Student: The target is a carboxypeptidase regulatory-like domain-containing protein from Chloroflexota.

Target sequence: MVNEITQQTSTIAVFLGQTQGNAALSGTFVVRSPSPGTFPLKGTVDTKGNFSFTVQQSAGQTPLVFYGTLQQGVYLVGHFCSSSTNTCSASTGYFTAGPKQ

Starting nanobody, numbered sequentially along its chain: QVQLQESGGGLVQPGGSLRLSCSASGSTFNINLMGWYRQALGKQRELVANIYSGGSTEYIDSVKGRFTISRDNAKNMVYLQMNSLKPEDTAVYFCNALKRSSGNDGRAYEYWGQGTQVTVSS

Structure prediction before any mutation:
């Protein structure tokens, strides 16, 4: 996860849950570095693999919205912004997340 | 539901070595990620190293080539071998674990040990 305005890099992990046949996503967004924390997320994925989810940060902070495409059914590739409306008018940066062993 | 206990800290001279151990107990299945963090006096806790359930590892730049994280799944143990220690490595070292819920809801839980002191001083 890279903020393209500040050049700050963050190490993240994403845990997703989905009911079979349901576009709704829920889960946990984990920041490992620089400031460790766990945050709930909610969002959607469509049949073409387009996803969007919102991360609820600490109280008083504007949520982060993440959006992009699911590559090979398992890799999240996309962008993010700070938004209270669950949509981004402009990207603040980019991220990737995928299975790691 | 998971308890983490660190050991192996102590006082060592610059250039010396220590091996930290972390014992995990309780409901230890589905632990996806374990790691070591450190906190120096007056500073925020920072990541040092991660190890994934499949054995992949990650390190911060300042410890690469000097520290090695490893795990023994049979003993529910994670280790940090610290070589070529420097005064700037002085901190309390914390074991950390990230466990996925057994449900399909995407919940994950984070657990911390109580820490072990490492002091590098001549």
């Amino acid at each position: 996860m890279v903020n393209e305005i500040t050049q700050q890099t963050s190490t993240i992990a994403v845990f997703l849950g989905q009911t079979q046949g349901n576009a709704a996503l829920s889960g946990t967004f984990v920041v490992r570095s620089p400031s460790p924390g766990t945050f709930p997320l909610k969002g959607t994925v469509d049949t073409k693999g387009n996803f969007s989810f919102t991360v609820q940060q600490s109280a008083g902070q504007t949520p982060l919205v993440f959006y992009g495409t699911l590559q090979q059914g398992v890799y999240l590739v996309g962008h993010f912004c700070s938004s209270s409306t669950n949509t981004c008018s402009a990207s603040t940066g980019y991220f990737t997340a995928g299975p790691k062993q | 539901q998971v308890q983490l206990q660190e050991s192996g800290g102590g006082l060592v001279q610059p250039g010396g070595s220590l091996r930290l151990s972390c014992s995990a107990s309780g409901s230890t299945f589905n632990i996806n990620l374990m790691g070591w963090y450190r906190q120096a006096l007056g500073k925020q806790r920072e990541l040092v190293a991660n190890i994934y359930s499949g054995g992949s590892t990650e390190y911060i730049d300042s410890v690469k080539g000097r520290f090695t994280i490893s795990r023994d799944n049979a003993k529910n143990m994670v280790y940090l071998q610290m070589n070529s220690l420097k005064p700037e490595d002085t901190a309390v070292y914390f074991c950390n674990a990230l466990k996925r819920s057994s449900g399909n809801d995407g919940r994950a839980y984070e657990y911390w040990g109580q820490g072990t002191q490492v002091t590098v001083s001549s």

All structures and binding effects here are inferred by computation, not observed.

In the first candidate, Leu98Phe replaces a binder CDR3 leucine resting on target Phe15 and Val30. How does predicted affinity change?

Tutor: Predicted affinity falls. The ring keeps both contacts and reaches target Thr38, but binder Asn32 and Arg100 lose their packing against target Phe15. The extra bulk probably displaces its neighbours.

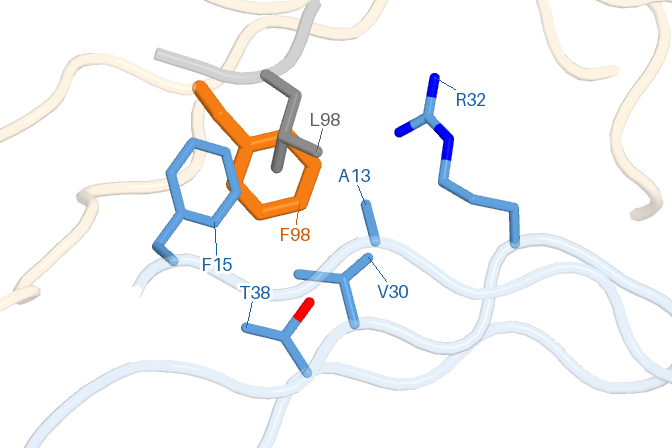
Leu98Phe near target Phe15, Val30 and Thr38, with the old side chain gray, the new one orange and target residues blue. Throughout, dashed lines are the polar contacts of just the one model drawn; the description keeps to bonds found in a majority of the models.

Student: Binder Asn104, in CDR3, only grazes target Gly17 and Gln18. Does Asn104Ser hurt binding?

Tutor: No, predicted binding is essentially unchanged, so asparagine stays. Serine makes a backbone hydrogen bond with target Gln18, apparently to little benefit.

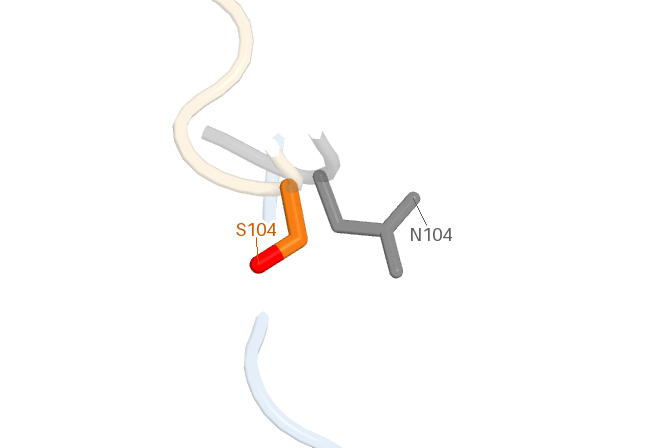
Asn104Ser, with no target residue close enough to draw.

Student: Binder Gly106, in CDR3, hydrogen-bonds through its backbone to target Thr28. How does Gly106Leu compare with the working design?

Tutor: It falls far short in predicted affinity, and no reliable bound arrangement emerges. The loop runs against a target strand here, probably leaving no room for leucine.

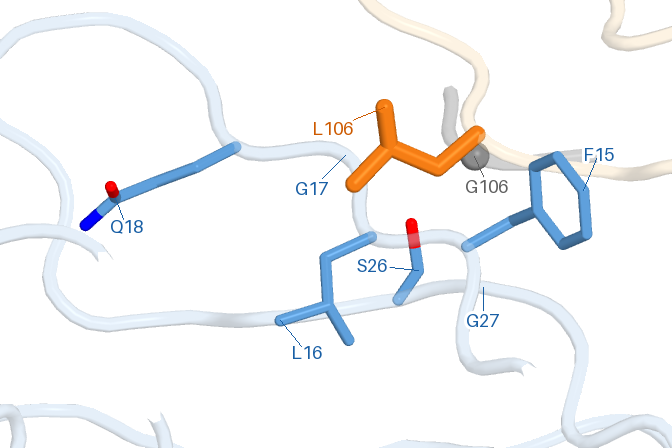
Gly106Leu laid onto the earlier pose, near target Leu16, Ser26 and Gly27.

Student: Binder Leu33 and Asn50 contact target Arg32, binder Gly55 bonds to target Gln101, and binder Leu98 meets target Phe15 and Val30. What follows from combining Leu33Tyr, Asn50Gln, Gly55Gln and Leu98Pro?

Tutor: Predicted affinity drops sharply, and the binder cannot be placed with confidence. Proline might distort CDR3, or tyrosine might crowd target Arg32, but no single replacement can be blamed.

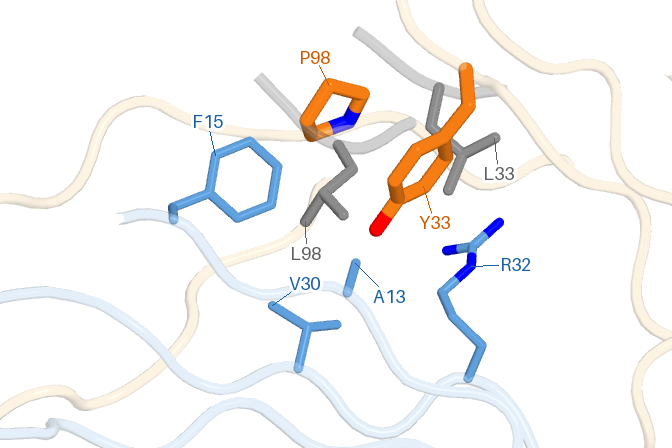
Leu33Tyr and Leu98Pro laid onto the earlier pose, near target Phe15, Val30 and Arg32.

Student: Binder Gly54, in CDR2, lightly brushes target Gln101. Is Gly54Ser harmful?

Tutor: Yes, it hurts predicted binding. Serine packs against target Gln101 and hydrogen-bonds to its backbone, but binder Ser56 loses its own backbone pairing with that residue. The exchange seems to cost more than it returns.

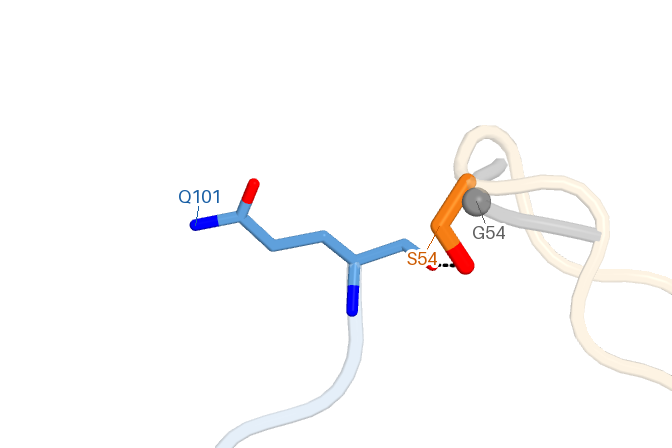
Gly54Ser beside target Gln101.

Student: Binder Gly35, in CDR1, has marginal contact with target Arg32. How does Gly35Leu measure up?

Tutor: It is predicted to bind far more weakly than the working design, with no dependable pose. Leucine may take up space that the target arginine needs.

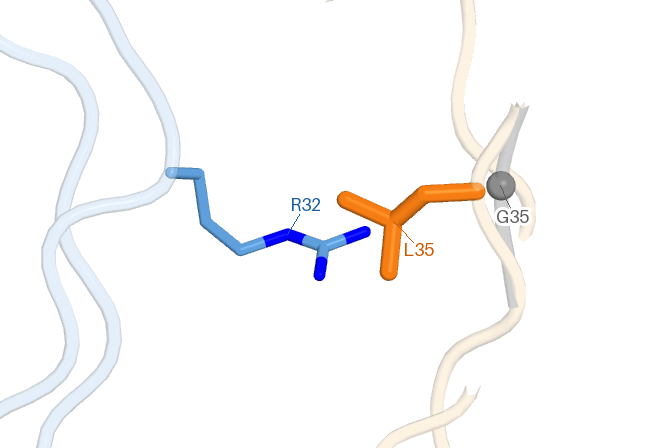
Gly35Leu laid onto the earlier pose, beside target Arg32.

Student: Binder Asn96, in CDR3, hydrogen-bonds to target Arg32. Describe the effect of Asn96Val.

Tutor: Predicted affinity falls steeply, and the complex becomes uncertain. Valine's side chain cannot accept a hydrogen bond, so it probably leaves the arginine's charged tip facing a greasy surface.

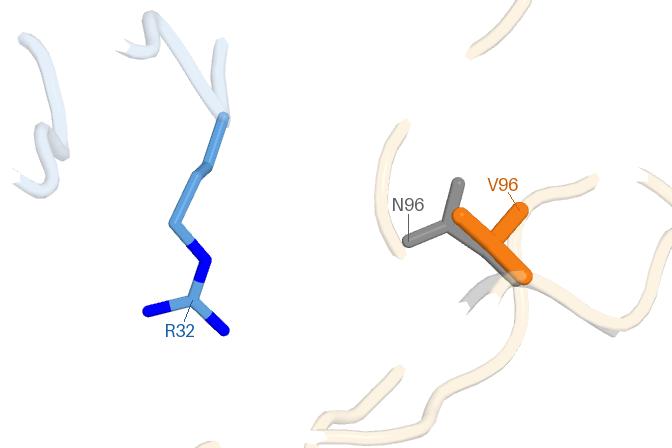
Asn96Val beside target Arg32.

Student: Does Asn96Glu, replacing that same partner of target Arg32, hurt binding?

Tutor: No, modelled binding stays about level, and the replacement is not kept. Glutamate forms a salt bridge with target Arg32 while binder Glu110 loses its own, so the two changes may cancel.

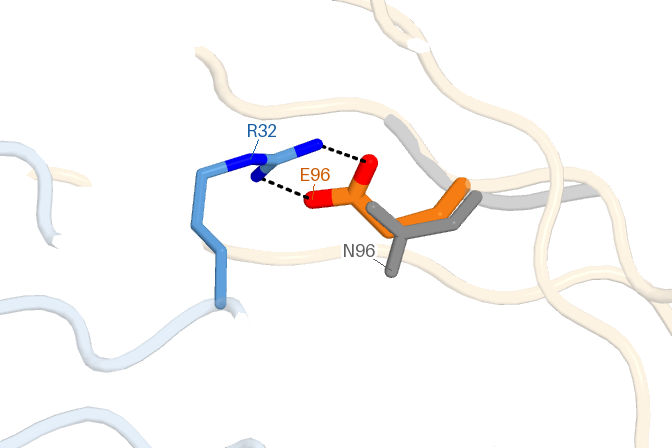
Asn96Glu beside target Arg32.

Student: Back at binder Asn104, on the fringe of target Gly17 and Gln18, how does Asn104Asp compare with the working design?

Tutor: It falls short in predicted affinity. Aspartate gains the same backbone bond to target Gln18 as serine, so the contacts don't explain the difference. The added charge may be unwelcome here.

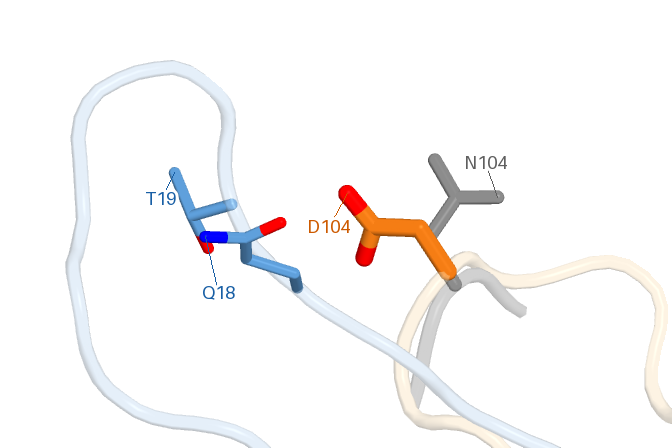
Asn104Asp near target Gln18 and Thr19.

Student: Binder Leu33, in CDR1, leans on target Arg32. What does Leu33Ile do to affinity?

Tutor: Predicted affinity rises, and this becomes the working design. Isoleucine only skims target Ala13 and Arg32, so added contact is not the explanation. Its branching near the backbone might steady the binder or give the arginine more room.

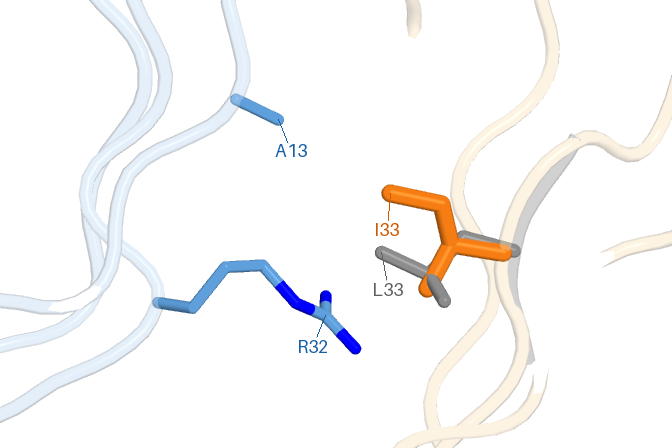
Leu33Ile near target Ala13 and Arg32.

Student: The backbone of binder Asp105, in CDR3, hydrogen-bonds to target Ser26. Does Asp105Gly weaken binding?

Tutor: No, predicted binding is much the same, so aspartate remains. Glycine keeps that bond and pairs with the backbone of target Gly27, while binder Asn104 pairs with target Gln18. Greater loop flexibility may offset these gains.

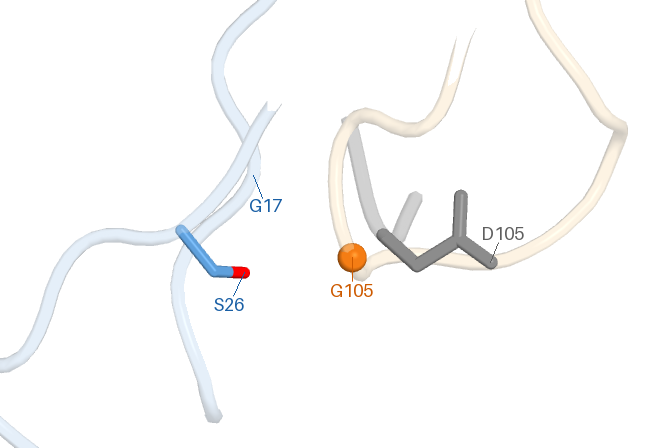
Asp105Gly near target Gly17 and Ser26.

Student: Target Arg32 is grazed by binder Ile33, hydrogen-bonded by Asn50 and salt-bridged by Glu110, while binder Tyr52 lies against target Lys100. How does a candidate with Ile33Thr, Asn50Ser, Tyr52Phe and Glu110Ser compare?

Tutor: It is expected to bind far worse than the working design, and has no trustworthy pose. Shortening two polar partners of target Arg32 is a plausible cause, though the effects cannot be separated.

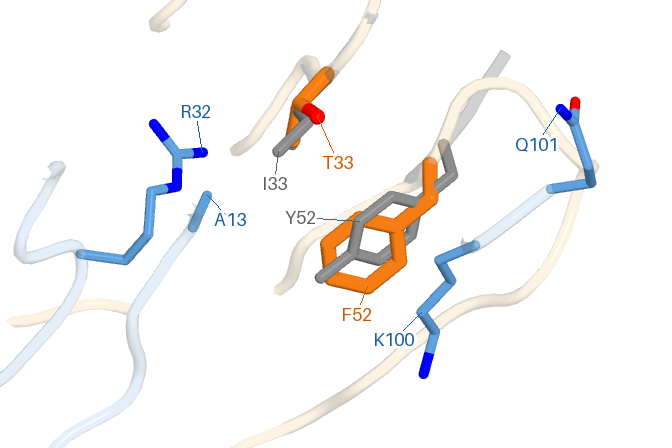
Tyr52Phe and Ile33Thr laid onto the earlier pose, near target Arg32, Lys100 and Gln101.

Student: Binder Asn96 still hydrogen-bonds to target Arg32. Describe the change with Asn96Asp.

Tutor: Predicted affinity rises, and Asp96 joins Ile33 in the working design. The hydrogen bond becomes a salt bridge, and binder Glu110 keeps its own. Being shorter than glutamate, aspartate probably lets both acids share the arginine. Elsewhere, binder Asn104 gains a backbone bond to target Gln18, and binder Gly55 loses one to target Gln101.

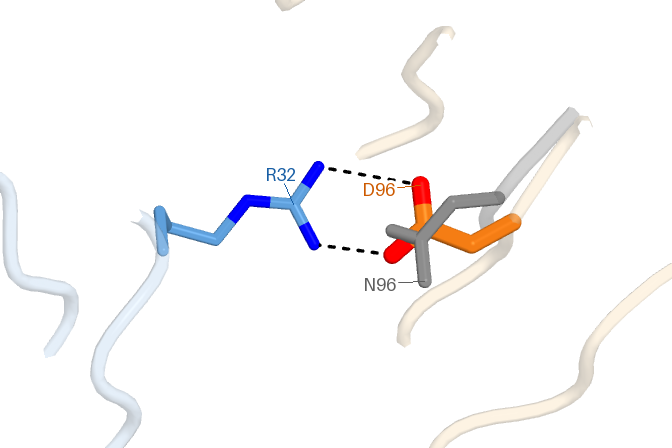
Asn96Asp beside target Arg32.

Student: Binder Tyr52 lies against target Lys100, the backbones of binder Asp105 and Gly106 bond to target Ser26 and Thr28 respectively, and binder Arg107 brushes target Gly27 and Thr28. Do Tyr52Asn, Asp105Leu, Gly106Ala and Arg107Lys together hurt binding?

Tutor: Yes, predicted binding suffers greatly. Ala106 keeps the bonds to target Thr28 and meets target Leu16, but Leu105 loses the bond to target Ser26, and Asn52 and Lys107 hardly reach the target. Binder Asn32 and Ser56 also lose contacts, while binder Arg45, Leu47 and Glu58 find new hydrogen bonds. That suggests the binder shifts on the target, though which replacement is responsible is unclear.

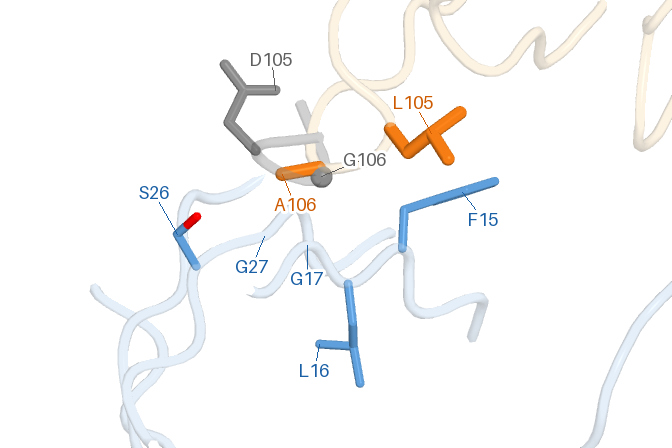
Gly106Ala and Asp105Leu near target Phe15, Leu16 and Ser26.

Student: Binder Asn50, Ser56 and Asn104 hydrogen-bond to target Arg32, Gln101 and Gln18 respectively, and binder Leu98 now rests on target Val30 and Arg32. How does a candidate with Asn50Gln, Ser56Arg, Leu98Val and Asn104Gln compare with the working design?

Tutor: It outperforms that design in predicted affinity, and all four replacements are carried forward. Gln50 keeps the bond to target Arg32, and Val98 fits against target Phe15 and Val30. Arg56 gives up the bonds to target Gln101 and lies along target Lys100 despite their like charges. Gln104 scarcely reaches the target, and binder Glu110 loses its packing against target Thr38. A better fit of valine or Gln50 may outweigh these losses, but no candidate isolates either.

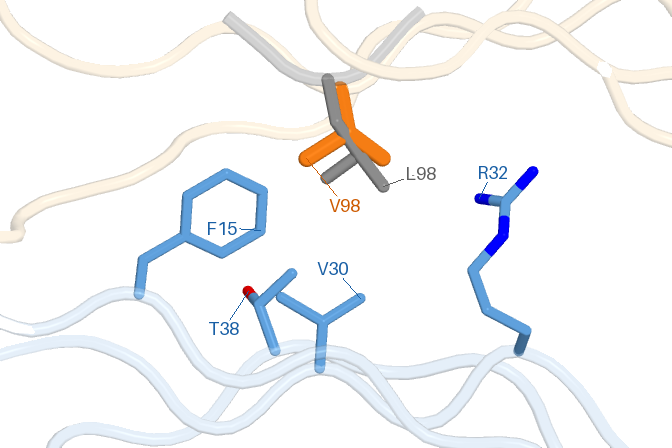
Leu98Val near target Phe15, Val30 and Arg32.

Student: In this working design, the backbone of binder Asp105 still bonds to target Ser26. How does Asp105Gly affect predicted affinity now?

Tutor: Predicted affinity holds steady, and aspartate is retained. Glycine again keeps the bond to target Ser26 and adds backbone pairing with target Gly27. This position seems to work mainly through its backbone.

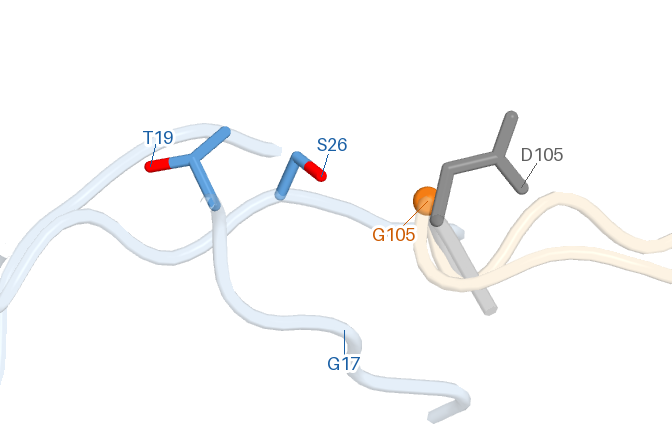
Asp105Gly near target Gly17, Thr19 and Ser26.

Student: In CDR1, binder Asn32 rests on target Phe15 and binder Met34 skims target Arg32. Binder Tyr52 meets target Lys100 and Gln101, and binder Asp105 bonds to target Ser26. Does combining Asn32Met, Met34Asp, Tyr52Trp and Asp105Tyr weaken binding?

Tutor: Yes, predicted binding is far weaker, and no convincing complex forms. The methionine here usually points into a nanobody's core, so a charged replacement might disturb the fold. The larger rings could also crowd the interface, but the four effects cannot be told apart.

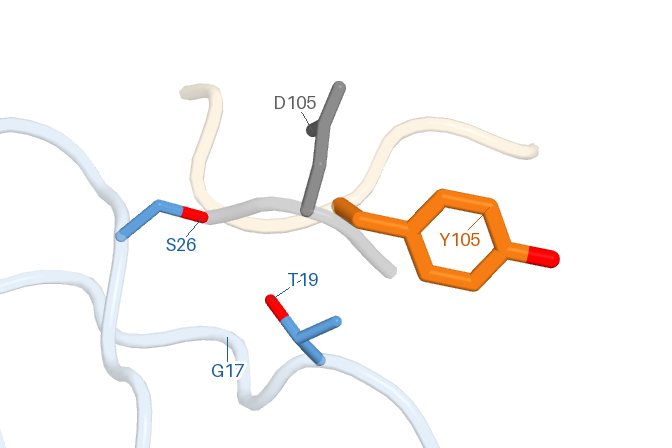
Asp105Tyr near target Gly17, Thr19 and Ser26.

Student: Which design comes out best overall?

Tutor: The one carrying Leu33Ile, Asn50Gln, Ser56Arg, Asn96Asp, Leu98Val and Asn104Gln. It is predicted to bind far better than the starting nanobody, with moderate confidence in the modelled interface.

Final sequence: QVQLQESGGGLVQPGGSLRLSCSASGSTFNINIMGWYRQALGKQRELVAQIYSGGRTEYIDSVKGRFTISRDNAKNMVYLQMNSLKPEDTAVYFCDAVKRSSGQDGRAYEYWGQGTQVTVSS

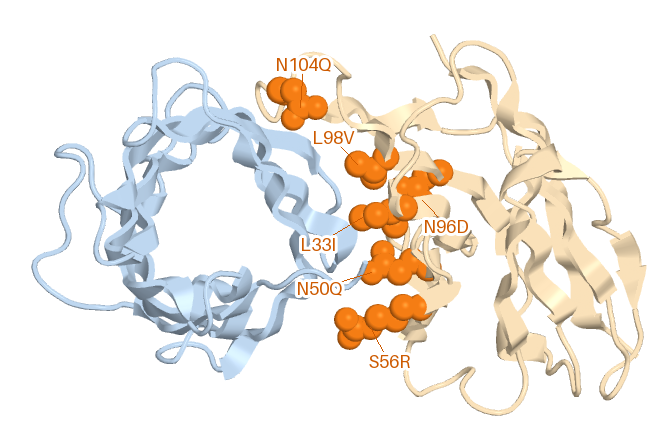
The whole final complex, with the target pale blue, the binder pale orange and the side chains that differ from the start as orange spheres.

Student: What does this target want from a binder?

Tutor: The predictions favor a polar, acidic pocket around target Arg32. Binder Asp96 and Glu110 supply salt bridges and Gln50 a hydrogen bond, while Gly35 appears to leave room. At binder position 96, aspartate does better than asparagine, whereas glutamate only matches it; at 33, isoleucine is preferred to leucine. Binder framework residues Tyr37, Leu47 and Trp112 provide packing along the target stretch from Arg32 to Pro36.

Against target Phe15 and Val30, the predictions favor a modest aliphatic side chain at binder position 98, with binder Asn32, Arg100 and Ala108 also surrounding the target's ring. Binder positions 105, 106 and 108 hold target Ser26 and Thr28 through backbone hydrogen bonds, and the aromatic binder Tyr52 covers target Lys100 and Gln101.

On the binder, the predictions argue against bulk at Gly35 or Gly106, a nonpolar side chain at 96, phenylalanine at 98, serine at 54 and aspartate at 104. They also suggest that a new contact is worth little when it costs a neighbour its own.